Side-chain changes in a minibinder designed against gamma-butyrobetaine dioxygenase

The starting design is a helical minibinder of 91 residues that rests its second, third and fourth helices against gamma-butyrobetaine dioxygenase. All structures and binding effects described here are computed rather than measured.

Target sequence: MTGPDLPTSADRARPLVITKSDPSRLSIEWADGHRSEFSARRLRDLCPCARCVDELTGRPIHDPTSTAADIETARVALVGHYALSIGFTDGHSTGIYPFVMLRERGSVAGSEGAAPSA

Starting binder sequence: SIREELEYIFDLLELAEEKLKKLKSAKIAEIIHDILEEVYYLMESVKKENLSEEEKRMLYEAEYIYYELGGRFAMVAVKKGYIEVLLSRNQ

In silico complex, binder last:
């Protein structure tokens, strides 16, 4: 746990609706009413797996400029009730995306400067 | 009682975290997964009850820990090569 007071509600990371309206986009509606939207490209560039992020230093291994312009998600599946497994049309399939991460990155990656608390 | 169920949920979450620190095999990964599934369904069961304000706070804290710990478990399992265990049992 990063800190006892940062998260004030589990509803921030509890998905109600996960929508894949087309292979290049993914939307999540959270229980607190917030909505996150991700392109397949952004998901590929955010991949936290050990092939994409150096586990020792935390630095990116994956180069976003190498991601195909037409990349799509090929598969999206739940892992327990706390994460998504996402595979891509470039053959990369080792990405596990915790909902806590998806909520946090959605808030950073284009929200109107929303604070961590709701 | 609801309080006893919430305390049990926290005990399970603590146990899962302890096992995550020592994750060295696919069998331990299966155990962690099973604990977290039990926690999930216990929390869903508690949500259906008429909760006091203190019990609501306990449930919210338990849910936060569940999602945070589950996320950490999933990422560690990927790094250690146990991802097939998670995917096969999730289906």
């Amino acid at each position: 746990m990063t800190g006892p007071d940062l998260p004030t509600s589990a509803d921030r990371a509890r998905p109600l609706v996960i929508t894949k309206s087309d292979p290049s986009r993914l939307s999540i509606e959270w229980a607190d009413g917030h909505r996150s939207e991700f392109s397949a490209r952004r998901l590929r560039d955010l991949c936290p797996c050990a092939r994409c992020v150096d586990e020792l230093t935390g630095r990116p291994i994956h180069d976003p400029t190498s991601t195909a312009a037409d990349i799509e998600t090929a598969r999206v599946a739940l892992v327990g009730h706390y994460a998504l497994s996402i595979g891509f049309t470039d053959g990369h399939s080792t990405g596990i995306y915790p909902f806590v991460m998806l909520r946090e990155r959605g808030s950073v990656a284009g929200s109107e400067g929303a604070a961590p608390s709701a | 009682s609801i309080r006893e169920e919430l305390e049990y949920i926290f005990d399970l979450l603590e146990l899962a975290e302890e096992k995550l620190k020592k994750l060295k095999s696919a069998k331990i990964a299966e155990i962690i997964h099973d604990i977290l599934e039990e926690v999930y369904y216990l929390m869903e069961s508690v949500k259906k009850e008429n909760l006091s304000e203190e019990e609501k706070r306990m449930l919210y804290e338990a849910e936060y820990i569940y999602y945070e710990l589950g996320g950490r478990f999933a990422m560690v399992a990927v790094k250690k090569g146990y991802i097939e265990v998670l995917l096969s049992r999730n289906q």

Much of the interface gathers around target His81 and Tyr82. Binder Tyr40, Tyr41 and Tyr66 lie against the histidine, which also forms hydrogen bonds with binder Glu37 and, through its backbone, with Tyr66. Binder Leu36, Tyr66, Tyr67, Phe73 and Ala74 surround the target tyrosine. Further along, binder Met75, Val78, Ile83 and Leu86 cover a largely nonpolar surface that includes target Pro48, Val79, Ile96 and Pro98. Like charges meet where binder Lys47 approaches target Arg14 and binder Glu63 approaches target Asp11.

The first variant changes phenylalanine 73 to tyrosine and asparagine 90 to phenylalanine. Our calculations indicate that the pair is neutral toward complex formation. Tyr73 keeps an aromatic ring against target Tyr82. In the fourth helix, Asn90 hydrogen-bonds to the backbone of target Leu78 and touches Val79, whereas Phe90 only grazes Leu78. Other contacts rearrange, with binder Tyr66 losing its hydrogen bond and binder Lys79 gaining a salt bridge to target Glu55. Gains and losses may cancel, and the starting design remains the running best.

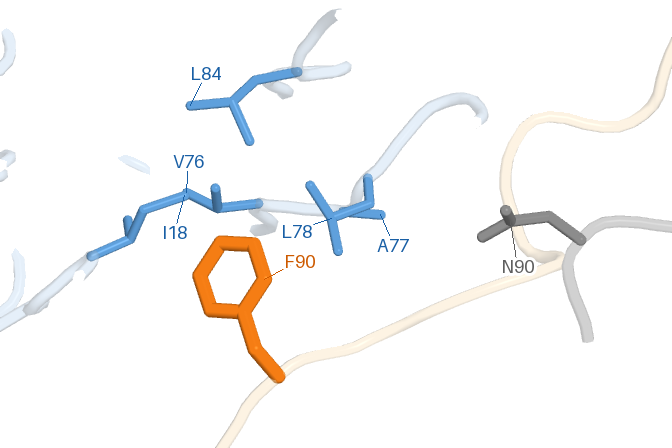
Asparagine 90 to phenylalanine, with the old binder laid onto the new pose, the old side chain in gray, the new in orange, and target residues including Val76 and Leu78 in blue. Throughout, dashed lines are the polar contacts of just the one model drawn; the text goes by what most predictions agree on, which may be fewer bonds.

Phenylalanine 73 to tyrosine is next tried with leucine 86 to asparagine; modelled binding holds steady. Tyr73 again meets target Tyr82, but the polar Asn86 gives up the leucine's contact with target Val79. The binder shifts, losing the hydrogen bonds from its Tyr66 and Asn90, while its Ala74, Met75 and Lys79 reach target Val79, Ile96 and Glu55, respectively. These new contacts may compensate. Neither change is kept.

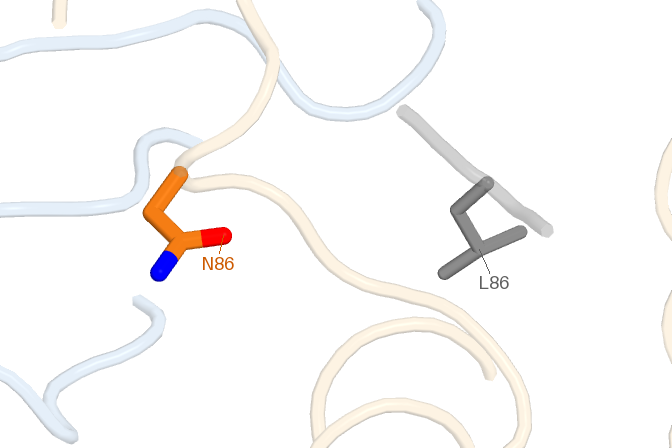
Leucine 86 to asparagine, with the old binder laid onto the new pose and no target residue near enough to draw.

There is reason to expect that tyrosine 60 to asparagine, in the third helix, makes binding stronger. The tyrosine only brushes target Ala10, while the asparagine hydrogen-bonds to that residue's backbone. Binder Glu63 also gains a salt bridge with target Arg14. A short amide seems better placed than a bulky ring to engage the main chain at the start of this target helix. The Asn60 design becomes the running best.

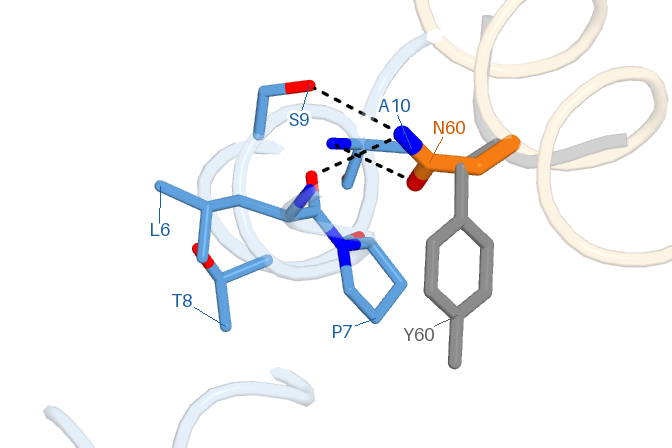
Tyrosine 60 to asparagine, beside target residues Leu6 through Ala10.

If isoleucine 83 is changed to glutamate, binding is predicted to stay flat. Ile83, in the fourth helix, rests on target Ile96, which the glutamate hardly reaches. Binder Leu86 settles against target Val79 and Ile96, perhaps replacing the lost nonpolar contact. Ile83 is retained.

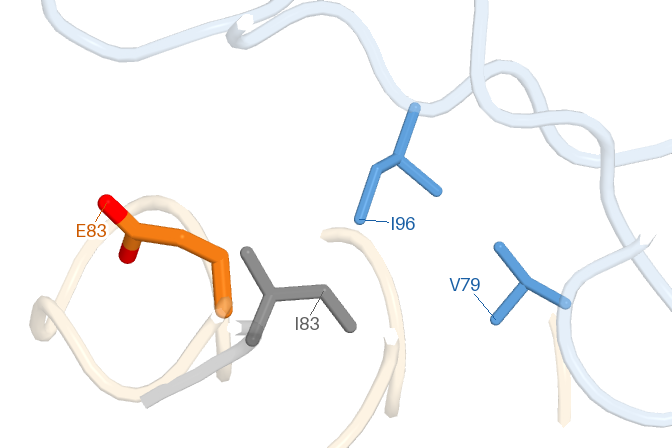
Isoleucine 83 to glutamate, with target Val79 and Ile96.

Arginine 57 to histidine with tyrosine 66 to proline is flagged in the calculations as probably far looser in binding than the running best. Arg57 has no lasting contact with the target, but Tyr66 lies against target His81 and Tyr82 and bonds to the His81 backbone. The variant cannot be placed reliably on the target. Proline is the likelier cause, since it removes the ring and tends to break a helix, although the two changes are not tested separately. Both are discarded.

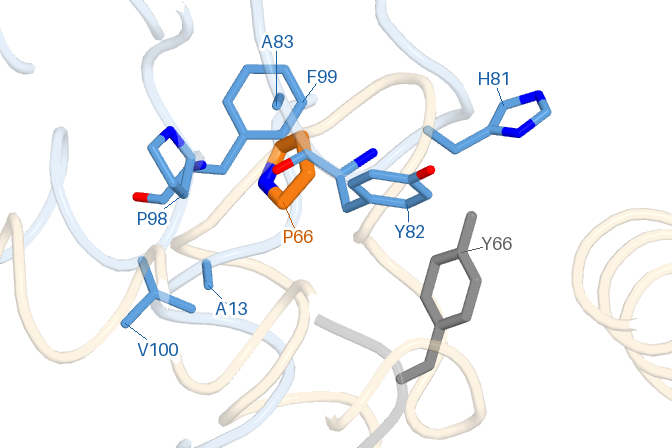
Tyrosine 66 to proline, with the variant laid onto the earlier design's pose near target residues including His81, Tyr82 and Ala83.

Our calculations indicate that asparagine 60 to arginine strongly disfavors complex formation. The hydrogen bond to the backbone of target Ala10 disappears, and the arginine merely skims target Pro7. Binder Lys79 also stops packing against target Glu55. As with tyrosine at this position, a large side chain appears unable to put its polar group where asparagine does. Asn60 stays.

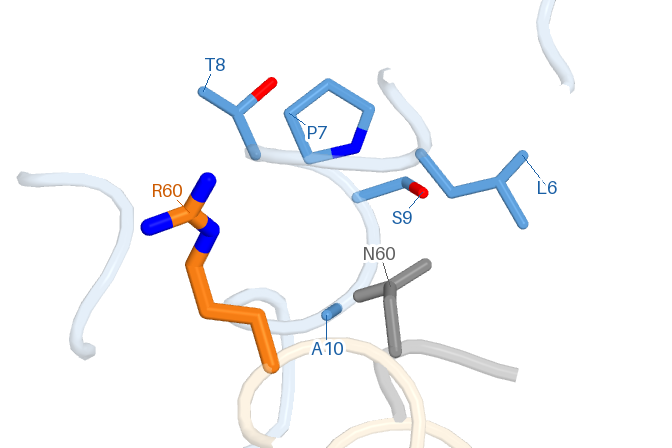
Asparagine 60 to arginine, beside target residues Leu6 through Ala10.

Glycine 70 to phenylalanine is tried next; modelled binding drops sharply. Gly70 sits in the third helix, just touching target Tyr82, and with phenylalanine there the model finds no dependable arrangement of the complex. The absence of a side chain probably leaves room for the target ring among the surrounding binder residues, room that a phenyl group would take up. The glycine is retained.

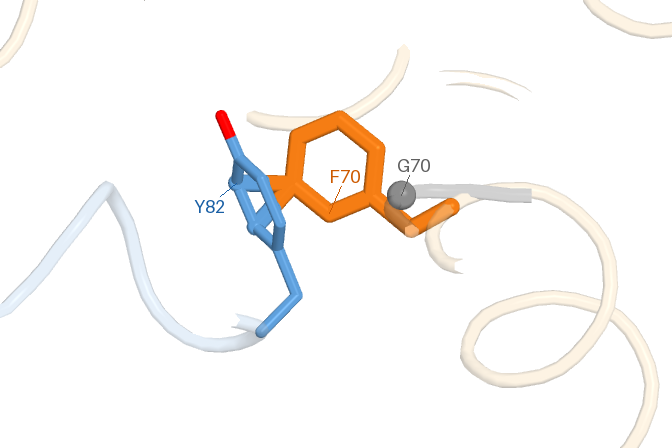
Glycine 70 to phenylalanine, with target Tyr82.

There is reason to expect that histidine 33 to proline together with leucine 36 to tyrosine makes binding much weaker. Both lie in the second helix. His33 lightly touches target Gly80 and Tyr82, and Pro33 keeps only the faint contact with Tyr82. Tyr36 meets that same ring, as the leucine does, but binder Ala74 loses contact with it. These modest differences do not account for so large a drop. Proline may distort the helix, or the larger tyrosine may crowd the site. Neither change is carried forward.

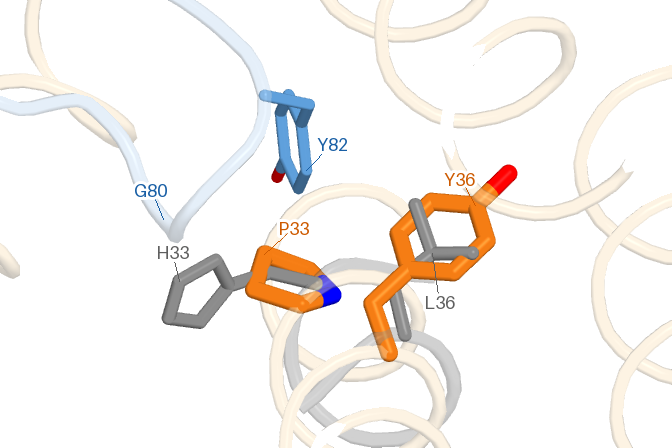
Leucine 36 to tyrosine and histidine 33 to proline, with target Gly80 and Tyr82.

If tyrosine 64 is changed to lysine and tyrosine 66 to tryptophan, binding is predicted to fall steeply. Tyr64 leans on target Ala10, whereas Lys64 only grazes Ser9 and Ala10, and the nearby hydrogen bond from binder Asn60 is lost. Trp66 still covers target His81 and Tyr82, but lacks the tyrosine hydroxyl and makes no bond to the His81 backbone. Binder Tyr67 also parts from target Tyr82. New contacts from binder His33 and Glu37 apparently fail to make up for this. Either change could be responsible, and both are set aside.

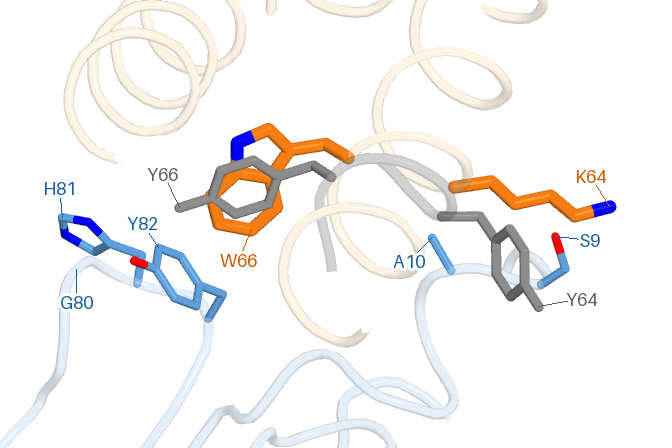
Tyrosine 66 to tryptophan and tyrosine 64 to lysine, with target Ser9, Ala10, Gly80, His81 and Tyr82.

Lysine 47 to arginine, in the second helix, is flagged in the calculations as probably tighter in binding than the running best. Both side chains bring a positive charge near target Arg14, but only the arginine also lies against it. Flat guanidinium groups can stack despite their like charge, which may explain the gain. Binder Met75 adds a contact with target Ile96, while binder Glu63 loses its salt bridge to Arg14. Arg47 joins Asn60 in the running best.

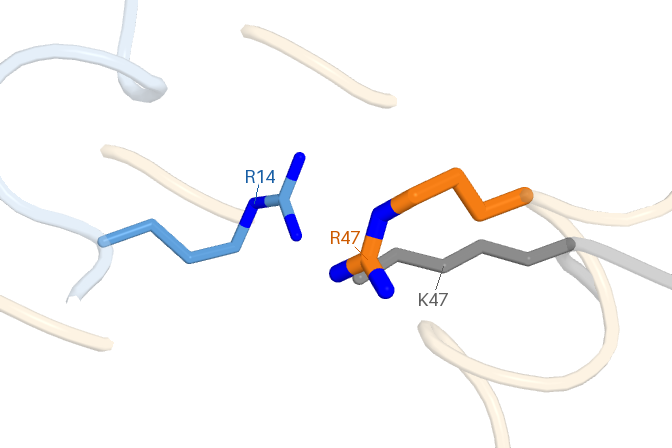
Lysine 47 to arginine, with target Arg14.

Our calculations indicate that glutamate 61 to serine combined with leucine 86 to isoleucine is neutral toward complex formation. Neither residue at position 61 holds a contact with the target. Ile86 has a fainter contact with target Val79 than the leucine does, which suggests, like the earlier asparagine variant, that this contact is dispensable. The running best is unchanged.

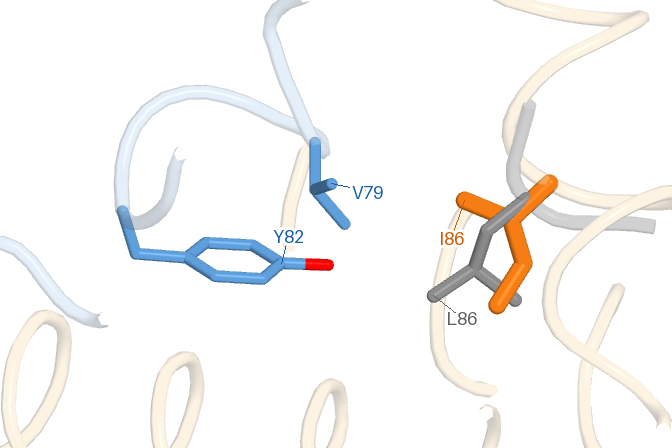
Leucine 86 to isoleucine, with target Val79 and Tyr82.

Valine 78 to threonine is tried in the third helix; modelled binding holds steady. The two side chains have nearly the same branched shape, and both rest on target Ile96. Exchanging a methyl for a hydroxyl seems to be tolerated here without adding anything, and the change is not kept.

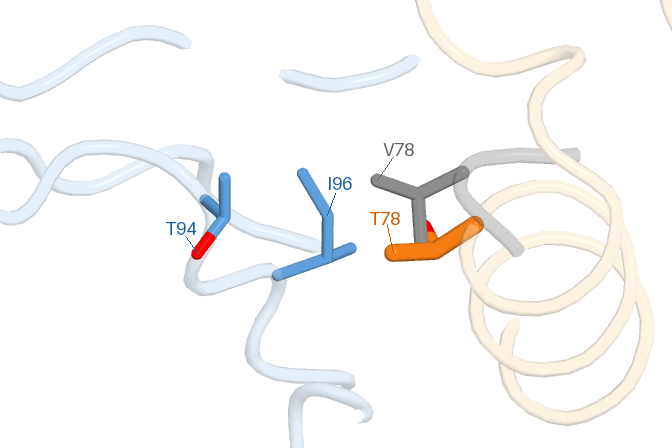
Valine 78 to threonine, with target Thr94 and Ile96.

There is reason to expect that tyrosine 40 to asparagine with tyrosine 66 to threonine makes binding far weaker. In the running best, both rings press against target His81, and Tyr66 also meets target Tyr82. The variant has no trustworthy modelled position, so its contacts are unknown. Small polar side chains presumably cannot enclose the histidine as the rings do, although the share of each change is unresolved. Both tyrosines stay.

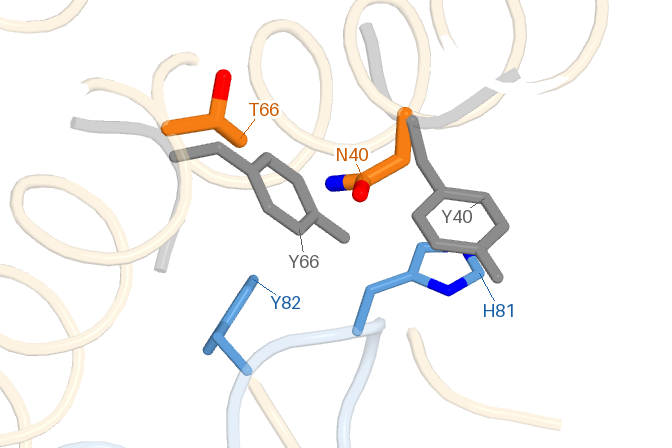
Tyrosine 66 to threonine and tyrosine 40 to asparagine, with target His81 and Tyr82.

If arginine 47 is changed to glutamine, binding is predicted to go down. Glutamine removes this position's like-charge pairing with target Arg14, but it also gives up the packing and finds no other steady partner. Binder Lys48 now comes near Arg14, so a positive charge remains close by. The arginine's contact appears to be worth more than any repulsion costs, and Arg47 is retained.

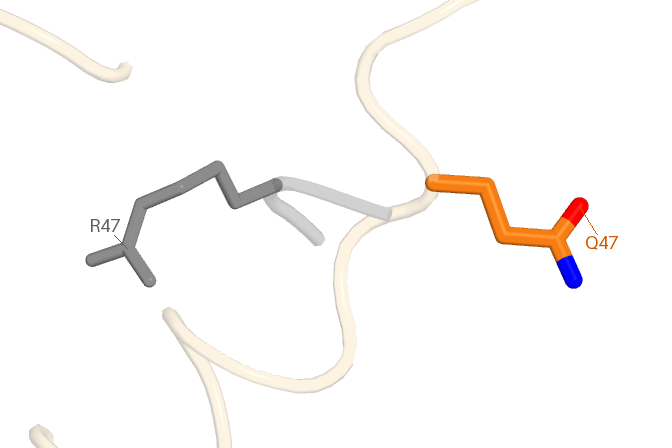
Arginine 47 to glutamine, with the old binder laid onto the new pose and no target residue near enough to draw.

Isoleucine 32 to threonine with valine 78 to glutamate is flagged in the calculations as probably tighter in binding than the running best. Position 32, in the second helix, has no persistent target contact before or after. Glu78 keeps the valine's contact with target Ile96 and extends to Thr94, while binder Ala74 gains a contact with target Val79. The longer reach of glutamate, which valine and threonine both lack, is a plausible explanation, but a contribution from Thr32 cannot be excluded. Both changes enter the running best.

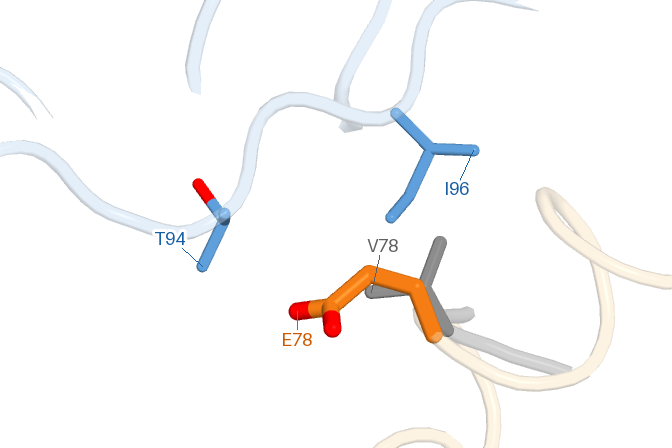
Valine 78 to glutamate, with target Thr94 and Ile96.

Our calculations indicate that asparagine 90 to leucine is neutral toward complex formation. Leucine trades the asparagine's hydrogen bond to the backbone of target Leu78 for nonpolar contact with target Ile18, Val76 and Leu78. Binder Ser88 meanwhile forms a main-chain hydrogen bond with the Leu78 backbone. The exchange seems roughly even, and Asn90 stays.

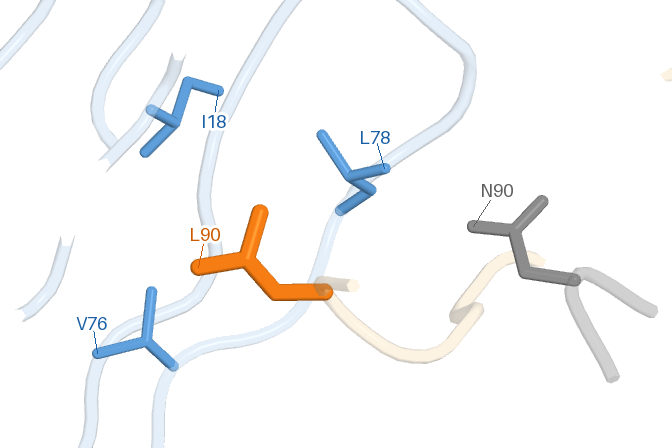
Asparagine 90 to leucine, with the old binder laid onto the new pose beside target Ile18, Val76 and Leu78.

The best design overall combines isoleucine 32 to threonine, lysine 47 to arginine, tyrosine 60 to asparagine and valine 78 to glutamate. It is predicted to bind far better than the starting design, and its interface is modelled with confidence.

Final binder sequence: SIREELEYIFDLLELAEEKLKKLKSAKIAEITHDILEEVYYLMESVRKENLSEEEKRMLNEAEYIYYELGGRFAMVAEKKGYIEVLLSRNQ

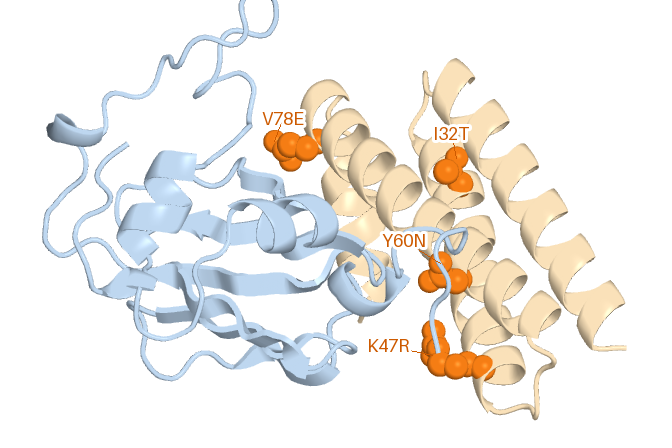
The whole final complex, with the target in pale blue, the binder in pale orange and the side chains that differ from the start as orange spheres.

Against this target, the predictions favor a largely aromatic enclosure for target His81 and Tyr82, built from binder Leu36, Tyr40, Tyr66, Tyr67, Phe73 and Ala74, with a hydrogen bond from Glu37 and space left by Gly70. Every variant that replaces binder Tyr66 fares far worse, although each carries a second change. Beside this core, the predictions favor a short amide at binder position 60 for the backbone of target Ala10, and arginine at position 47 against target Arg14. Near target Thr94 and Ile96 they favor glutamate at position 78, at least in company with binder Thr32, while binder Met75 covers the neighboring nonpolar surface and Lys79 pairs with target Glu55. Binder positions 83, 86 and 90 tolerate the changes tried, and position 73 accepts either phenylalanine or tyrosine. The predictions argue against bulk at positions 60 and 70, proline within the contacting helices, small polar replacements for the rings around target His81, and giving up a packed arginine merely to remove a like charge.